The nanobody covered a mixed surface on a CoA-binding domain-containing protein from Ruminiclostridium sufflavum, where loops and helices place hydrophobic patches beside charged side chains.

Target: MSGEKLLEEEMLEKRVWAVVGANQDPEKFGNRIYNKLKARGYEVYPVNPMYESIDGDKCYKDLSSLPVLPDVIDMVVSPKRGKAFIDEAASLGIRYIWLQPGTHDGGILKQIDELELQGVQACVLVALR

Starting nanobody: QVQLVETGGGLVQAGGSLRLSCAASGNISGYIIKGWYRQAPGKQRELVAAIFIDGQPLYADSVQGRFTISRDNAKNAVYLQMNSLTPEDTAVYFCNAERPADEDTWEHTNYWGQGTQVTVSS

Predicted starting complex, target first:
Amino acid sequence: MSGEKLLEEEMLEKRVWAVVGANQDPEKFGNRIYNKLKARGYEVYPVNPMYESIDGDKCYKDLSSLPVLPDVIDMVVSPKRGKAFIDEAASLGIRYIWLQPGTHDGGILKQIDELELQGVQACVLVALR
Amino acid sequence: QVQLVETGGGLVQAGGSLRLSCAASGNISGYIIKGWYRQAPGKQRELVAAIFIDGQPLYADSVQGRFTISRDNAKNAVYLQMNSLTPEDTAVYFCNAERPADEDTWEHTNYWGQGTQVTVSS
Repeated sequence: MSGEKLLEEEMLEKRVWAVVGANQDPEKFGNRIYNKLKARGYEVYPVNPMYESIDGDKCYKDLSSLPVLPDVIDMVVSPKRGKAFIDEAASLGIRYIWLQPGTHDGGILKQIDELELQGVQACVLVALR
Repeated sequence: QVQLVETGGGLVQAGGSLRLSCAASGNISGYIIKGWYRQAPGKQRELVAAIFIDGQPLYADSVQGRFTISRDNAKNAVYLQMNSLTPEDTAVYFCNAERPADEDTWEHTNYWGQGTQVTVSS
């Protein structure tokens, strides 16, 4: 089992998640990811400044506005938009970053390394099957 | 802006096979998700299969083991091999590609083909 796979399994054992890039459209994977985590019993908070609610749940503009500190940040936004959220996560003491497909580049990976965060590149829809 | 065109639909007997192809007008290798959805009359459009940028597939439970999604990044193409077809597979099949959000949007952008009819006779 690779070191990244072991980290992936460790992160999936964490209870509280924030999904940055959750959305309202069930034909988009940001909605599917949010709902998959909820269906599997995680405590999940949607973060997207575009919305006040997602599927009847309150949606938050940023990580600082969340009512609890999440253990894992599930990134579902482009690298450009993700940079600020990773900085915010680090400033709040959040150490685990789950990078969905399409959310990372060399800059994001370098940022995670420099901030001494722990990140994986994986998809929860695959990992939780 | 990318256009998706499906081919390979048609009429087939139960137990038969079809191969759907989706040709993109431009480079979709960097798109995070490519997939197939289907819509039967009177039903909501549902995910059939997806392939992620890293090549991992995801299937709806109803097609697991019978359908196989694949891609050819050099040809900007996505394929769906459908085996052991039943009348319940009758639907319009749509190719889908999801591009990461850019500077103008917070959300990934979905592109859809026009659809191709698959009819499975009993």

Numbering runs sequentially along each chain, without an antibody scheme. The binder's CDR3 lay against target P49, M50, V77, R81 and F85, CDR2 met target F29, P101, C123 and V126, and the framework reached target E27. All structures, and every gain, loss or tie described here, were computed rather than measured. Edits always name binder residues. Each candidate was made from and compared with the reference, the best design so far.

## Candidate 1

I33Q, F52L, D104S and W106R came together. I33 and F52 had touched target F29, D104 had grazed target R81, and W106 had covered the patch around it. Computed binding went down sharply, and no reliable pose emerged. An arginine beside target R81 may have been repelled, though any of the edits could have contributed.

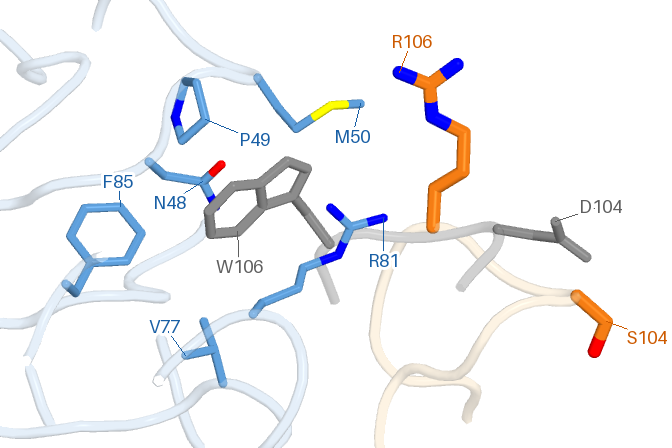
W106R and D104S overlaid on the earlier pose near target M50, R81 and F85, with old side chains gray, new ones orange and target residues blue. Dashes in these pictures mark polar contacts in a single prediction; a bond that most other predictions lack is treated as absent in the text.

## Candidate 2

E98Y and A101Y changed lightly engaged CDR3 residues, W106D replaced the ring on the hydrophobic patch, and E107H removed an acid paired with target K28. The candidate scored far below the reference and could not be placed confidently. Aspartate probably suited that greasy patch poorly.

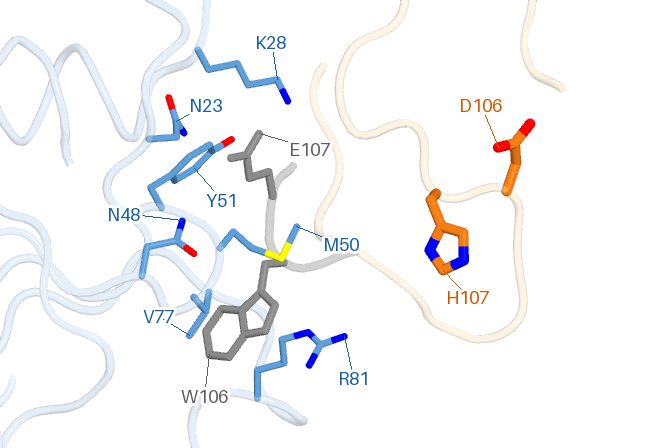
W106D and E107H overlaid on the earlier pose near target K28, M50, Y51 and R81.

## Candidate 3

I32S and I33W altered CDR1 residues touching target G102 and F29, respectively. Y59E and H108Y altered residues whose backbones bonded to target R129 and K28. The result was far inferior by the score. With no dependable pose, crowding by the larger side chains was only a guess.

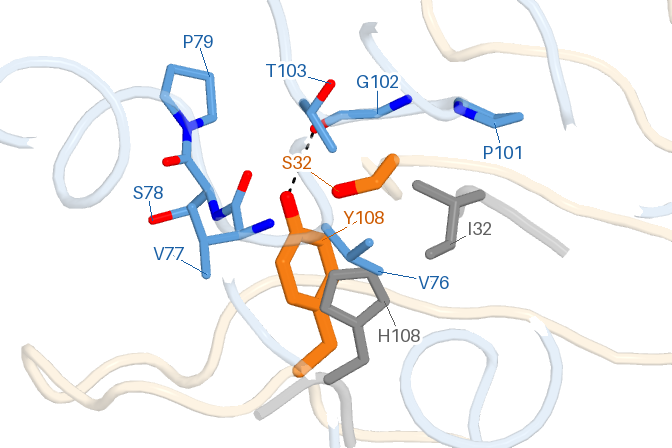
H108Y and I32S near target V76, V77, P101 and G102.

## Candidate 4

D54N changed a CDR2 residue without steady contact, and H108F changed the histidine bonded through its backbone to target K28. This pair was predicted to bind better and became the reference. F108 kept that bond and added contact with target V76, while N54 stayed unengaged. Extra nonpolar packing was the likelier explanation, though neither edit was isolated.

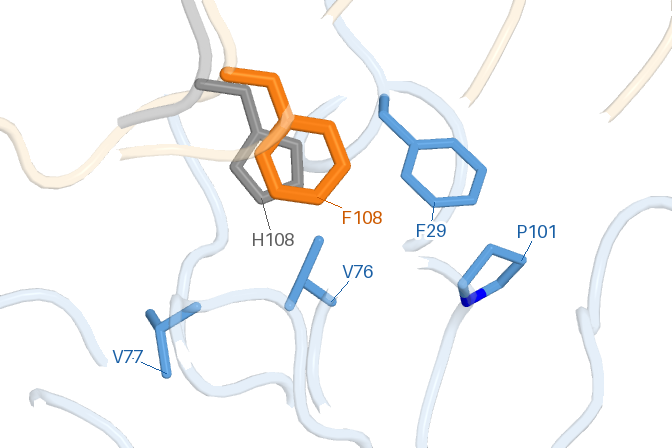
H108F near target F29, V76, V77 and P101.

## Candidate 5

F52P replaced the ring against target F29, C123 and V126. E107Q neutralized the acid engaging target N23, K28 and Y51. Computed binding fell steeply, leaving no trustworthy pose. Proline could have distorted CDR2, and glutamine cannot form a salt bridge.

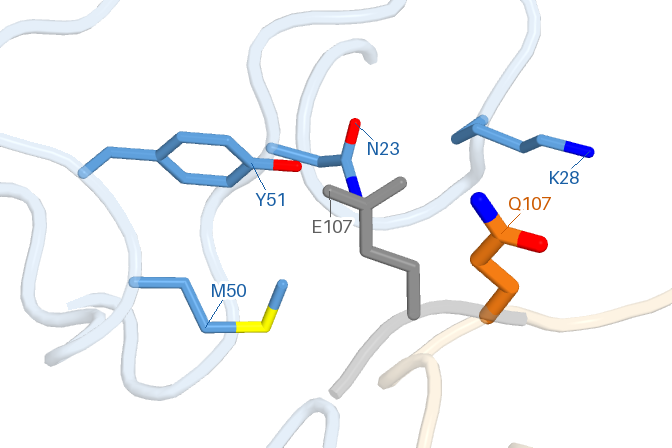
E107Q near target N23, K28, M50 and Y51.

## Candidate 6

L58I reshaped a CDR2 side chain against target L125 and R129, and E103K reversed a charge paired with target K80. The candidate scored below the reference. I58 touched target L125 and V126, but K103 had no steady partner. Its positive charge was probably unwelcome beside target K80 and R81.

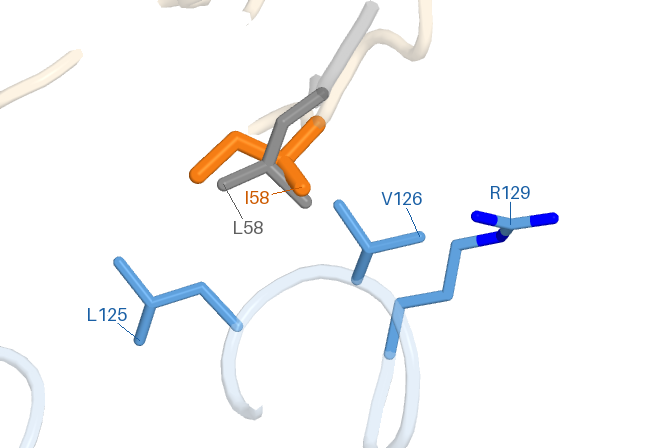
L58I near target L125, V126 and R129.

## Candidate 7

I32V shortened a residue touching target P101 and G102, while W106Y exchanged the ring on target P49, M50, V77, R81 and F85. Computed binding went up, and both edits were carried forward. V32 still touched target G102. Y106 preserved the patch contacts and added hydrogen bonds to target R81 and, through its backbone, N48. Tyrosine plausibly suited a hydrophobic site with a polar rim.

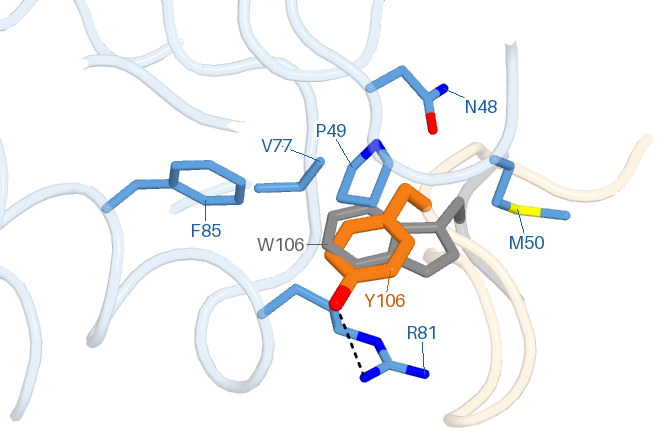
W106Y near target N48, P49, M50, V77, R81 and F85.

## Candidate 8

F52M and Q56V changed CDR2 residues that shared target V126. D104Y and T105V changed CDR3 residues beside target R81, with T105 also touching M50. Predicted binding was much worse, and the pose was uncertain. Flexible methionine may have been a poor substitute for the flat ring.

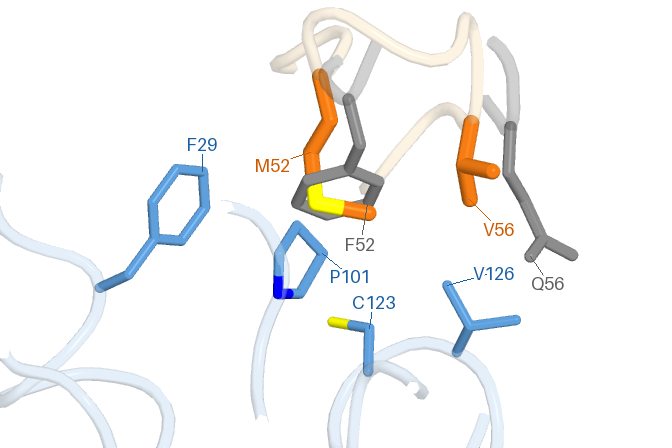
F52M and Q56V near target F29, P101, C123 and V126.

## Candidate 9

Q56E added charge beside target V126, and E107D shortened the acid engaging target N23, K28 and Y51. The pair was far inferior by the score. E56 kept its contact. D107 retained the salt bridge and bonded to target N23 but lost Y51, and binder Y37 lost its bond to target E27. These shifts did not clearly explain so large a drop.

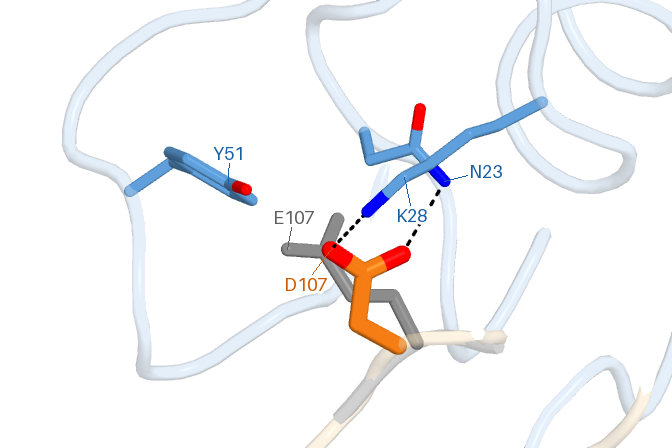
E107D near target N23, K28 and Y51.

## Candidate 10

Q56E and E107D returned alongside A101S and N110S in CDR3. A101 had lacked steady contact, while N110 had touched target K28 and bonded to E27. This combination scored above the reference and replaced it. S101's backbone and binder D102 both bonded to target S78, D107 kept the salt bridge, and S110 only brushed target K28. Compared with candidate 9, the serines together reversed the outcome, perhaps by letting the loop settle differently.

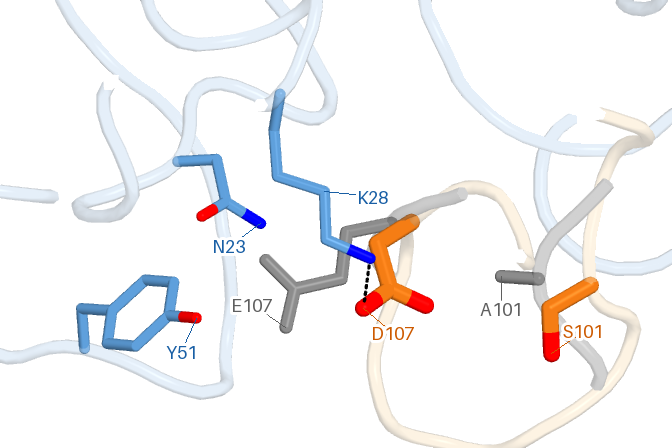
E107D and A101S, with target N23, K28 and Y51.

## Candidate 11

D104E lengthened an acid now paired with target R81, and Y106W restored tryptophan on the hydrophobic patch. Computed binding went down a long way. W106 covered the patch, but E104 scarcely reached target R81, and binder S101 and D107 lost their bonds to target S78 and K28. The bulkier pair may have displaced CDR3.

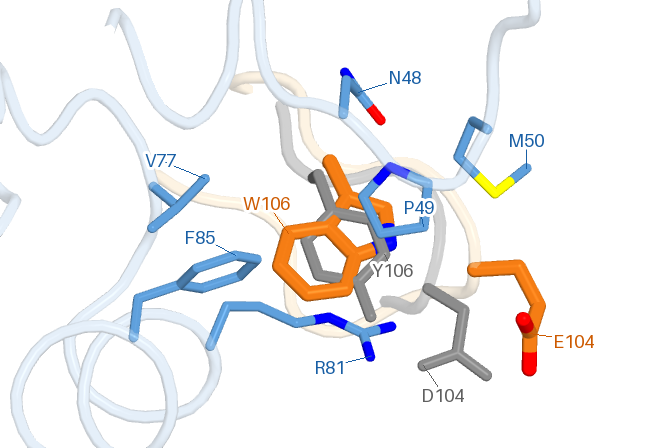
Y106W and D104E near target P49, M50, V77, R81 and F85.

## Candidate 12

I33A trimmed a residue on target F29, and P57K changed one grazing target V126. P100T replaced a proline against target S78 and G102, and E103S changed a residue bonded through its backbone to target R81. Superior by the score, this became the reference. A33, T100 and S103 still met target F29, S78 and R81, respectively, and K57 stayed peripheral. Binder I53 and N54 gained target P101, and Y37 regained E27, suggesting a small repositioning attributable to no single edit.

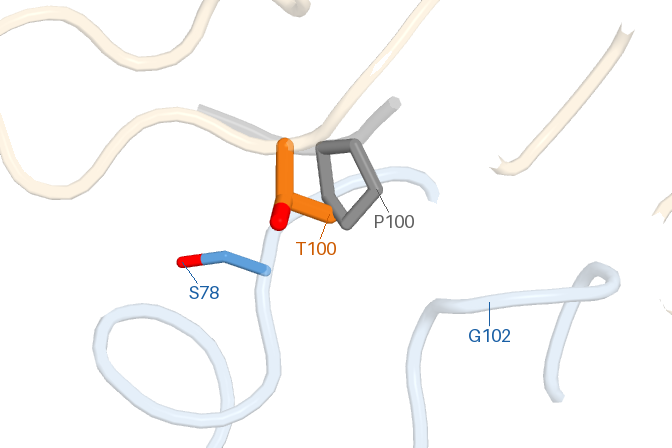
P100T near target S78 and G102.

## Candidate 13

F52H made the ring against target F29, P101 and C123 more polar, while L58F enlarged the residue on target L125 and V126. The candidate was predicted to bind far worse and had no convincing pose. Histidine probably matched this nonpolar surface poorly, although F58 might also have crowded it.

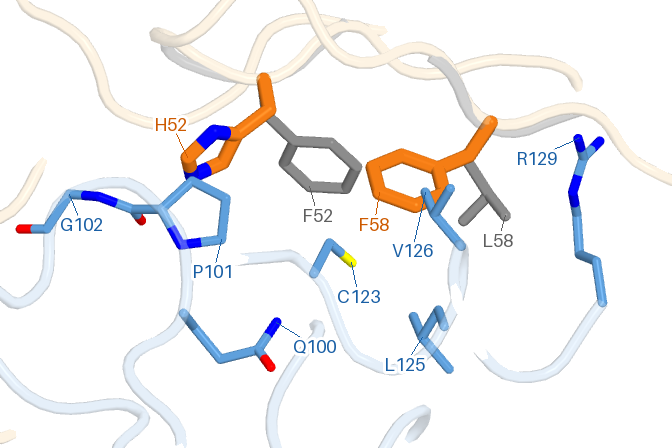
F52H and L58F overlaid on the earlier pose near target P101, C123, L125 and V126.

## Candidate 14

K34M changed an unengaged CDR1 residue. E98Y, T105G and Y106W changed residues on target F29, M50 and the hydrophobic patch, respectively. The design scored well below the reference. Y98 bonded to target F29, G105 bonded to S78, and W106 covered the patch, while binder A33 and I53 lost contacts. The size of the drop remained unexplained, though tryptophan again accompanied a loss.

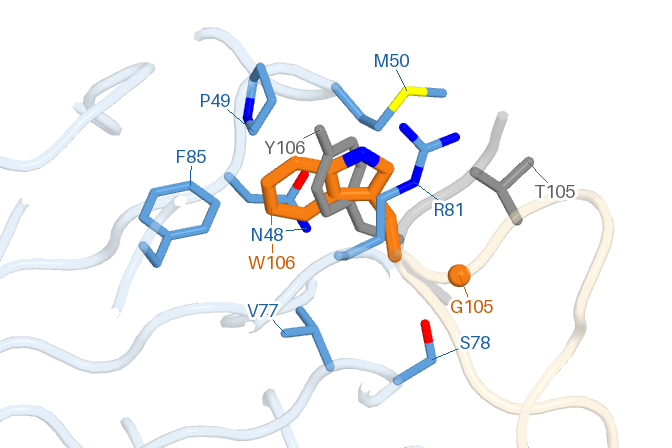
Y106W and T105G near target P49, M50, S78, R81 and F85.

## Candidate 15

Y59M changed a CDR2 residue now without steady contact, and D104S removed the acid paired with target R81. Computed binding was about unchanged, so the reference stayed. M59 remained unengaged and S104 only skimmed target R81, suggesting that this salt bridge added little.

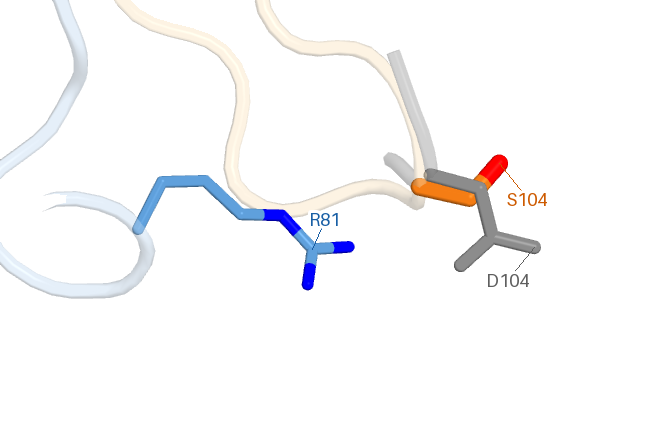
D104S near target R81.

## Candidate 16

L58M changed the residue on target L125 and V126, and S101N one grazing target S78. Y106L and F108V removed the rings on the hydrophobic patch and on target V76 and V77. The candidate scored level with the reference and was not adopted. L106 covered most of the patch, V108 kept the backbone bond to target K28, and M58 retained L125. New bonds from N101 and binder D102 to target S78 may have offset lost packing.

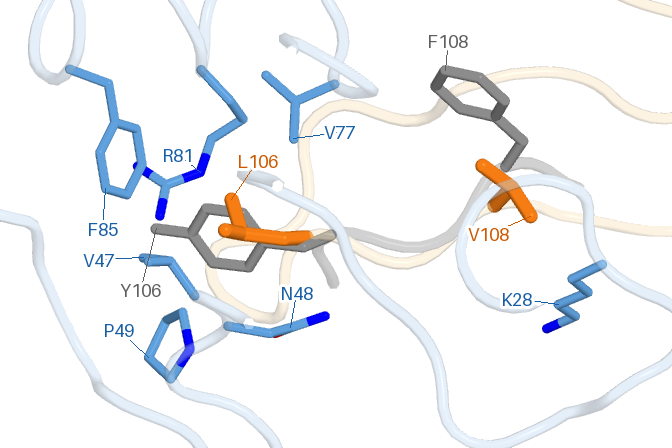
Y106L and F108V near target K28, P49, V77, R81 and F85.

## What the predictions favor

Candidate 12 was the best overall, scoring far above the start with a confidently modelled interface.

Final nanobody: QVQLVETGGGLVQAGGSLRLSCAASGNISGYVAKGWYRQAPGKQRELVAAIFINGEKLYADSVQGRFTISRDNAKNAVYLQMNSLTPEDTAVYFCNAERTSDSDTYDFTSYWGQGTQVTVSS

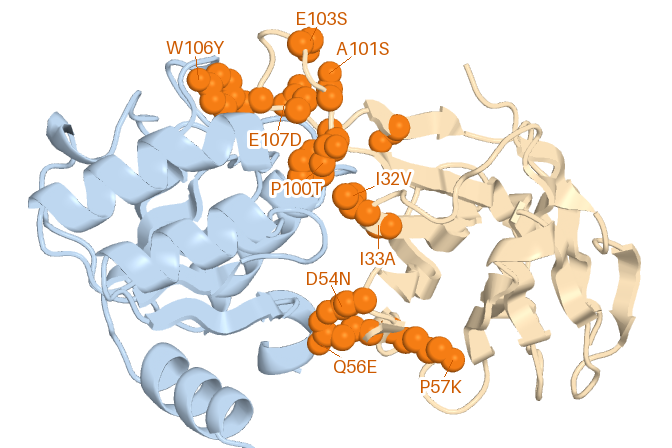
The final complex, with the target pale blue, the binder pale orange and side chains differing from the start as orange spheres.

The predictions favor an uncharged, largely hydrophobic side chain at binder 106, against target P49, M50, V77, R81 and F85. Tyrosine featured in the best designs, and leucine was tolerated in combination. They also favor F108 against target V76 and V77, and F52 against target F29, P101 and C123. Every candidate replacing F52 lost its pose, though each carried other edits.

Around this core, the predictions favor small residues at binder 32 and 33, an aliphatic residue at 58 beside target L125, and framework Y37 and R45 holding target E27. Binder 107 appears to need an acid, with aspartate succeeding only alongside other CDR3 edits and finally bonding to target N23 and Y51. The salt bridge from binder 104 seems dispensable. The choices to avoid, all inferred from combined edits, are charge at 106, lysine at 103, tryptophan at 33 and loss of F52.